Biochemist: How does a binder cover exposed aromatic rings while satisfying the charges and backbone groups between them? That is the problem at this site on a Bacteroidota/Chlorobiota protein containing a molybdopterin-guanine dinucleotide biosynthesis protein B (MobB) domain.

The target is: MKNLLIIGGAARNVGKTTFIENIIRKFSTSHKIVSIKIKTIYPNDYFFHGKDVNPLSKSEPYRITEIKKEDFKSDSGRMLNAGAYKVYKIKTKAEQLLNAFNNCLSDIGENVVIICETNSLRGFVRPALYLFIKMNDIDEMKQSAKKLCKFADKIILSNGEKHDFDFNNLNIQNNSWQIKKNRI

The starting 69-residue minibinder is: MLSEEEQRRLLEFYRLEWEIYDQLKAEYPDLEGISKERYLELFEAKARTKVKDEEYFEEGLEVIKDRYD

The two are predicted to dock like this:
């Protein structure tokens, strides 16, 4: 998918939201950007993550929510404030991940580019770019992320606030995400 | 992306994970009150009765255990 950029990360505190906001601000005046955040639900979410205030019902294999309000407190509301054309959240069981993503795509319209915050989707689709963010001083990584980060076009190091990434290297041509590569 | 075989095995394991959870929840109504270590023991025991490919089993089990750290 030439119009798909996937942003993955090793942990919650690597600054993915700020990284994606910076991309949206850079390109939103010239391109229609659809932002998608995927939360994969596992059985262990009932033991560790506290209350899920909106759990999937038995009849919901997944839930797609379009965010239409700016909300300075939520990650998804920040994407709208940064200039995103449309913003979606997907909550899905892992087995339904590709079905949920494809259903969301049927609603985004034409002549758009997509930024998707996910790790798991990369195993099932081929984006134009997959950027993976990790902490500088931490080599620990979830086993699922280790398997998928090998597909990353770039590993980006973070201290939680700043990233070792020059956004001038990122571009969009003909609705295709591109990254500048060093030449010898 | 993962190979077609890797994708199929991963999807099968995701379905199995929820199936085992549903079985354990039916057998242990207070499942949320047990330790993560005890849950993983129960899960592993159920999974071993359902998965015949040893390499596939160990791969999937590591992914699950890692989520509990």
């Amino acid at each position: 998918m030439k119009n798909l950029l996937i942003i993955g990360g090793a942990a919650r505190n690597v600054g993915k939201t700020t990284f994606i906001e910076n991309i949206i601000r850079k390109f939103s005046t010239s391109h229609k950007i659809v932002s998608i955040k995927i939360k994969t639900i596992y059985p262990n979410d009932y033991f560790f993550h506290g209350k899920d205030v909106n759990p999937l019902s038995k009849s919901e294999p997944y839930r797609i929510t379009e965010i239409k309000k700016e909300d300075f407190k939520s990650d998804s509301g920040r994407m709208l404030n940064a200039g995103a054309y449309k913003v979606y959240k997907i909550k899905t069981k892992a087995e339904q991940l590709l079905n949920a993503f494809n259903n969301c795509l049927s609603d985004i319209g034409e002549n758009v580019v997509i930024i998707c915050e996910t790790n798991s989707l990369r195993g099932f689709v081929r984006p134009a770019l997959y950027l993976f963010i990790k902490m500088n001083d931490i080599d620990e990584m979830k086993q699922s992320a280790k398997k998928l980060c090998k597909f990353a076009d770039k590993i980006i190091l973070s201290n939680g606030e700043k990233h070792d990434f020059d956004f001038n290297n990122l571009n969009i041509q003909n609705n295709s995400w591109q990254i500048k590569k060093n030449r010898i | 992306m993962l190979s077609e075989e890797e994708q199929r095995r991963l999807l099968e394991f995701y379905r199995l994970e929820w199936e085992i959870y549903d079985q354990l929840k039916a057998e242990y109504p207070d499942l949320e009150g047990i330790s993560k270590e005890r849950y993983l023991e129960l899960f592993e025991a159920k999974a071993r009765t359902k998965v015949k490919d040893e390499e596939y089993f160990e791969e999937g089990l590591e992914v699950i255990k890692d989520r509990y750290d």

Structural biologist: The structures, and each change's effect on binding, are computed rather than measured. Every mutant is compared with the baseline, the best design so far.

Biochemist: In the binder's first helix, W18 lies against target I41, Y42, P43, Y46 and K93. Would W18F be expected to raise or lower binding?

Structural biologist: Neither, most likely. Phenylalanine reaches the same residues, so a smaller ring seems sufficient. Ties leave the baseline as it is, so W18 stays.

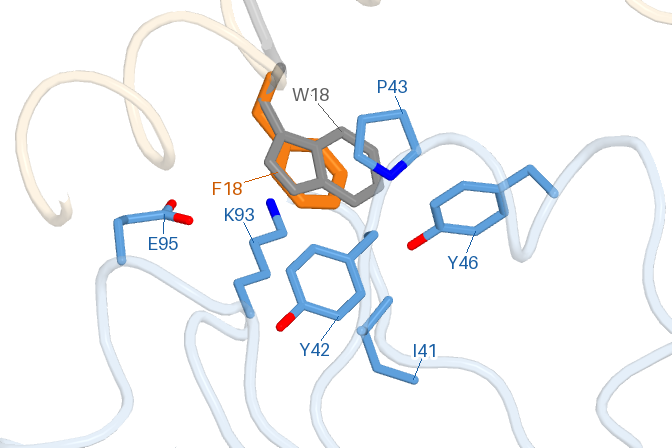
W18F, old side chain gray and new orange, with target I41, Y42, P43, Y46 and K93 in blue. The close-ups each come from a single predicted structure, whose polar contacts are dashed; the discussion ignores those that don't recur across predictions.

Biochemist: Binder E6, in the same helix, has no steady target contact. Does E6D help or hurt?

Structural biologist: Neither, by prediction. Aspartate keeps the charge and only grazes target K147.

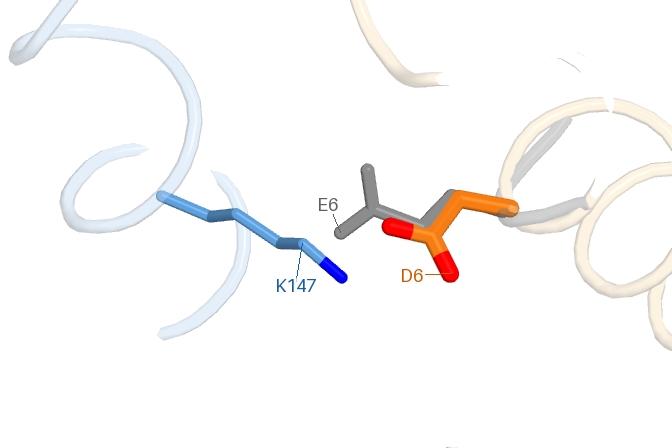
E6D beside target K147.

Biochemist: Binder L11 rests on target E95 and F124. Is L11V good or bad for binding?

Structural biologist: Neither, as modelled. Valine, shorter but still hydrophobic, keeps both contacts.

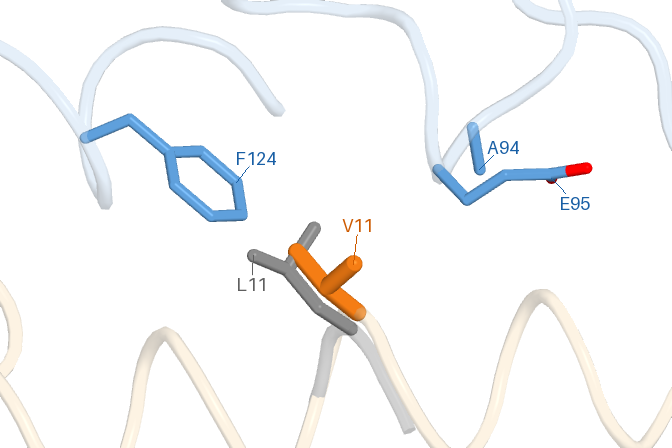
L11V with target A94, E95 and F124.

Biochemist: Binder Q7 touches target F124 and hydrogen-bonds to the backbone of G123. Does Q7E outperform the baseline?

Structural biologist: No, it is predicted to underperform. The F124 contact survives but the hydrogen bond goes, probably because glutamate cannot donate one as the amide does. Binder E59 also loses its salt bridge to target K147.

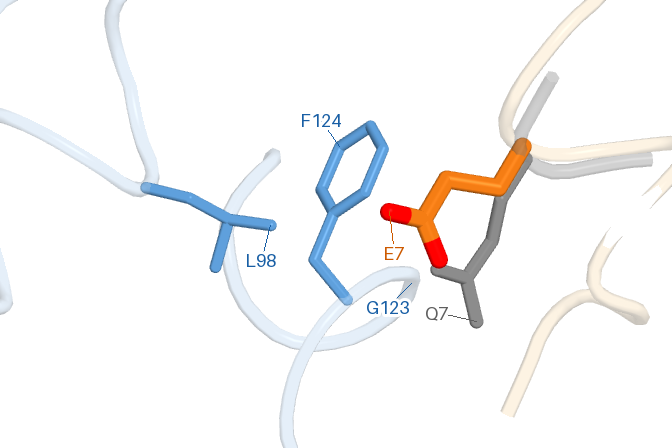
Q7E with target G123 and F124.

Biochemist: Binder E17, further along that helix, meets target P43. Does E17Y leave affinity intact?

Structural biologist: No, predicted affinity drops. Tyrosine adds contact with target Y42, but binder D66 and R67 lose hydrogen bonds to target K142 and N44. Those losses may outweigh R67's new salt bridge to target D45.

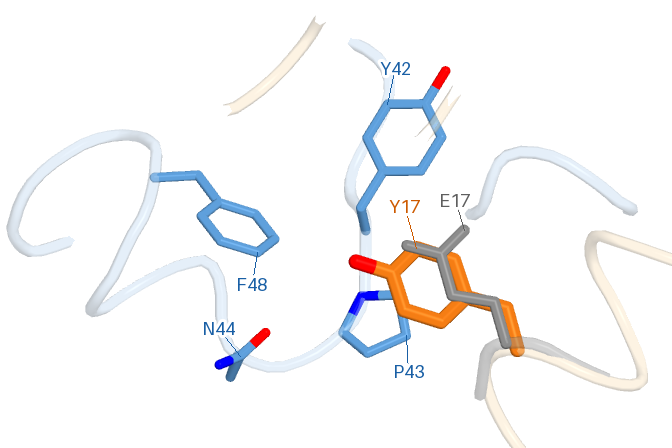
E17Y with target Y42, P43 and N44.

Biochemist: L2, in the binder's opening loop, touches target G123 and L148 and makes a backbone hydrogen bond with G123. How would you characterise L2F?

Structural biologist: Improved binding is predicted, and this becomes the baseline. Phenylalanine keeps those interactions and also reaches target F151, plausibly burying more hydrophobic surface.

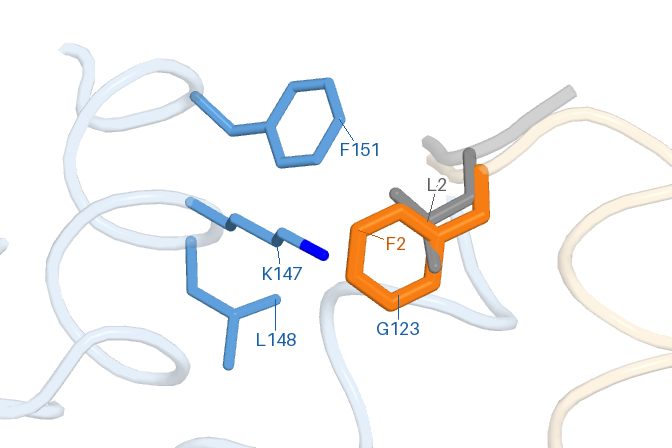
L2F with target G123, L148 and F151.

Biochemist: With binder F2 against target G123, L148 and F151, would F2V raise or lower binding?

Structural biologist: Lower it sharply, the predictions say. Valine holds no steady contact, even through its backbone, and binder M1 leaves target F124 and V125. A short, branched side chain apparently cannot anchor this loop.

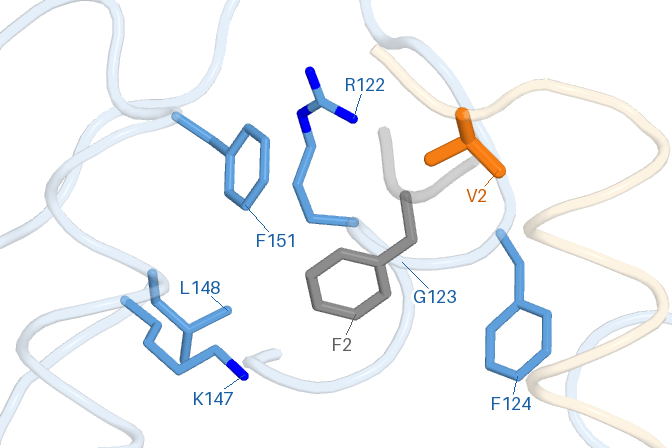
F2V with target G123, F124, L148 and F151.

Biochemist: Y14, in the binder's first helix, covers target Y42, A94 and E95. Does Y14D help or hurt?

Structural biologist: It helps, by prediction, and joins L2F in the baseline. Aspartate gives up Y42, keeps A94 and hydrogen-bonds to the backbone of E95. A carboxylate suits the exposed amide groups at the start of a helix, which may explain the gain. Binder F2 also reaches target K147, and binder E6 forms a salt bridge with it.

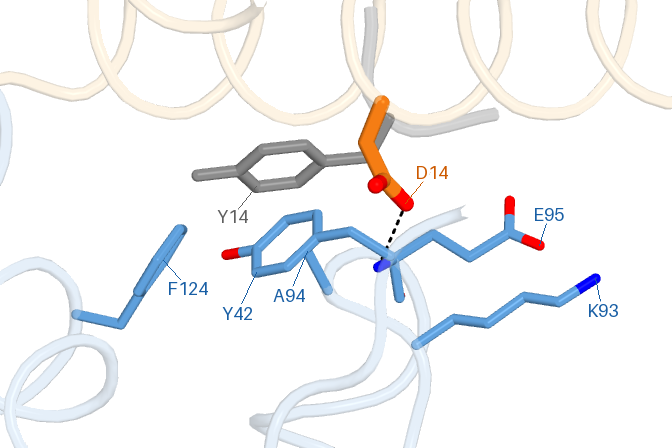
Y14D with target Y42, A94 and E95.

Biochemist: Binder W18 still spans target I41, Y42, P43, Y46 and K93. Good or bad for binding: W18E?

Structural biologist: Bad, as computed. Glutamate retains only P43, and packing thins elsewhere, including binder Y21 against target Y46. This largely nonpolar patch seems to need a broad ring.

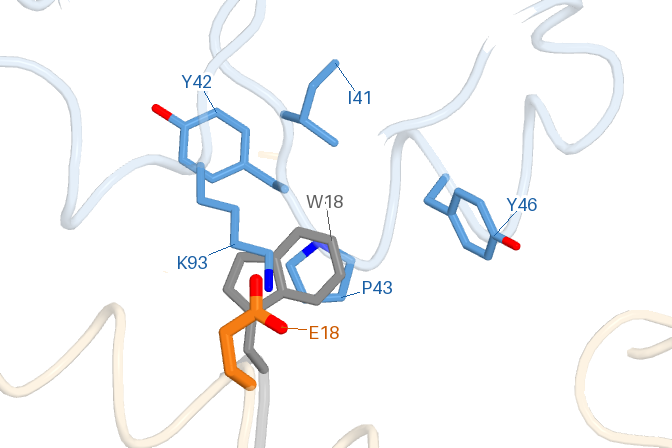
W18E with target I41, Y42, P43, Y46 and K93.

Biochemist: Binder L11 now leans on target F124. Does L11E outperform the baseline?

Structural biologist: No, they are expected to perform alike. Glutamate touches target F124 and E95, despite sharing the latter's charge. Together with the valine mutant, that suggests a tolerant position.

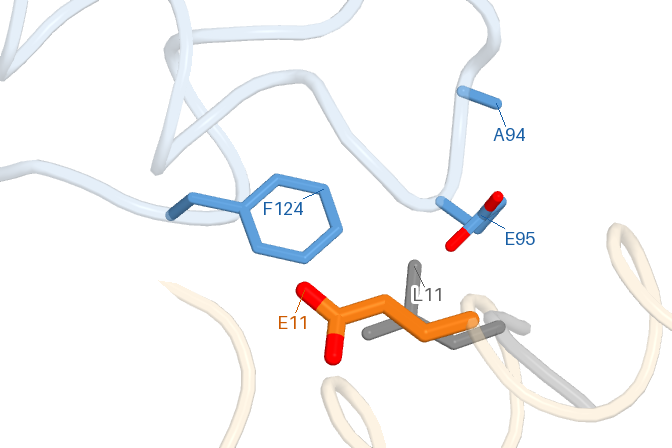
L11E with target A94, E95 and F124.

Biochemist: R67, in the binder's third helix, lies along target Y42 and N44. Does R67T leave affinity intact?

Structural biologist: No, modelled affinity drops. The binder shifts, and threonine instead meets target H49 and makes a backbone hydrogen bond to target K142. These presumably fail to replace the lost packing.

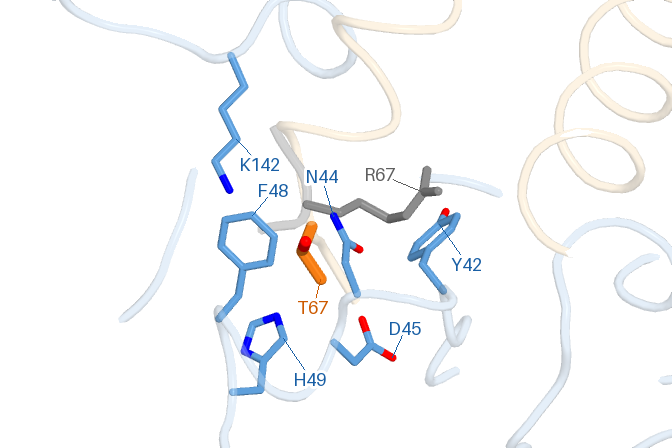
R67T, with the old binder overlaid on the new pose, near target Y42, N44, H49 and K142.

Biochemist: Starting again from arginine against target Y42 and N44, characterise R67L.

Structural biologist: Greatly impaired binding is predicted. Leucine sits against target L148 in an altered pose, while binder F2 and E6 lose target K147. Hydrophobicity alone appears insufficient to hold this position by Y42.

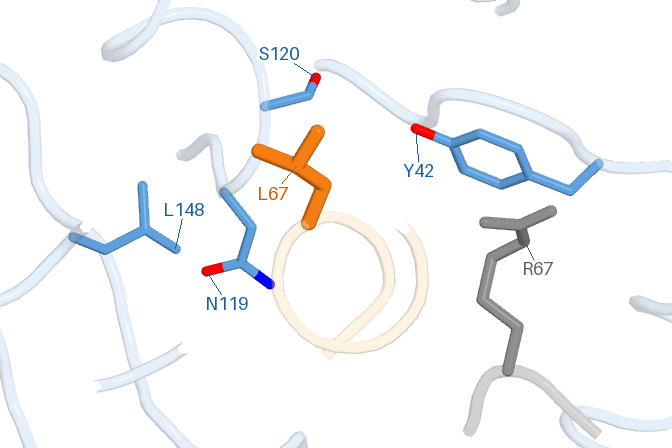
R67L, with the old binder overlaid on the new pose, near target Y42 and L148.

Biochemist: Binder E17 still touches target P43. Would E17Q be expected to raise or lower binding?

Structural biologist: Lower it, most likely. Glutamine touches P43 too, so the contacts don't explain this. Both replacements here remove a negative charge, which may matter.

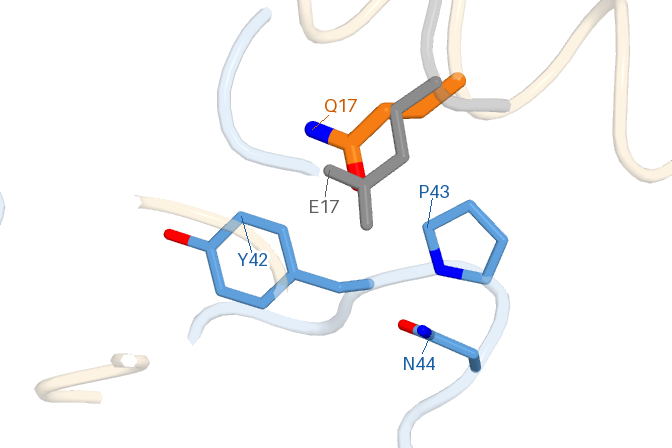
E17Q with target Y42, P43 and N44.

Biochemist: Binder R67 remains against target Y42 and N44. Does R67H help or hurt?

Structural biologist: It is predicted to help, and enters the baseline. Histidine keeps Y42, unlike threonine or leucine, while binder Y21 and Y39 pick up N44, although some contacts with target Y46 and F47 go. Its compact ring may fit Y42 better than flexible arginine does.

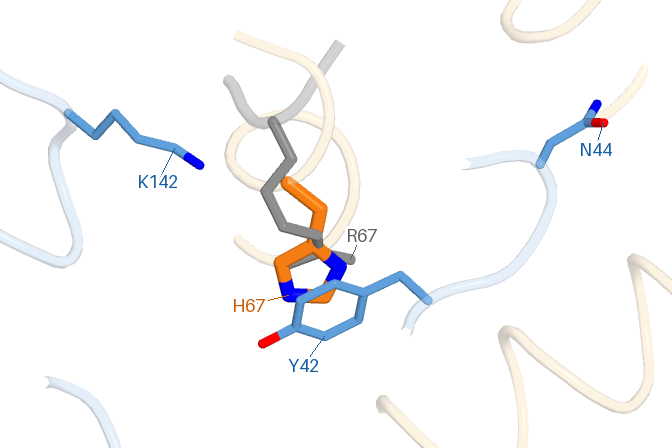
R67H with target Y42, N44 and K142.

Biochemist: I34, in a binder loop, only brushes target F47. Is I34Y good or bad for binding?

Structural biologist: Neither, as modelled. Contacts shuffle elsewhere, but tyrosine scarcely reaches F47 either, so the position is probably too peripheral to matter. I34 stays.

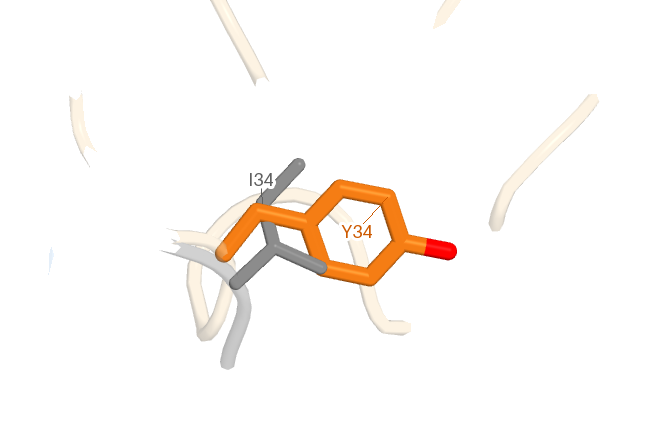
I34Y, with no target residue near enough to draw.

Biochemist: Which design is best overall?

Structural biologist: The one carrying L2F, Y14D and R67H. It is predicted to bind far better than the start, with a confidently modelled interface.

Its sequence is: MFSEEEQRRLLEFDRLEWEIYDQLKAEYPDLEGISKERYLELFEAKARTKVKDEEYFEEGLEVIKDHYD

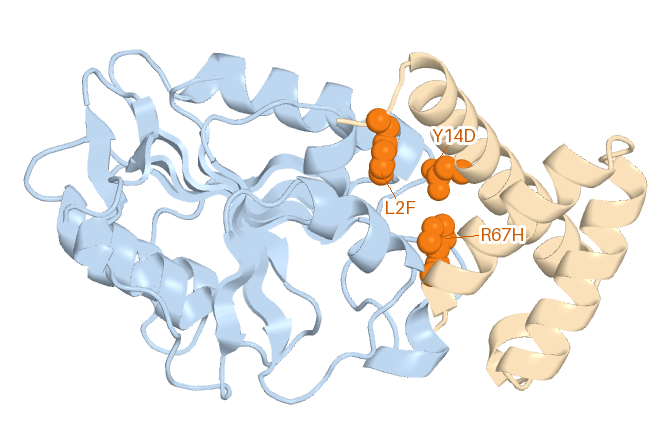
The final complex, target pale blue and binder pale orange, with the changed side chains as orange spheres.

Biochemist: So what does this target want from a binder?

Structural biologist: The predictions favor rings on its hydrophobic patches: phenylalanine at binder position 2 against target L148 and F151, tryptophan or phenylalanine at 18 over target I41, Y42 and P43, and histidine at 67 beside Y42.

They also favor polar partners for the target's backbone, notably aspartate at binder position 14 by target A94 and E95. Binder D66 hydrogen-bonds along target K142 to S144, though no mutant tests it. Glutamine beats glutamate at 7, even though its hydrogen bond is absent from the final model, and glutamate is preferred at 17.

Binder positions 6, 11 and 34 tolerate the changes tried. The predictions argue against valine at 2, glutamate at 7 or 18, tyrosine or glutamine at 17, and threonine or leucine at 67.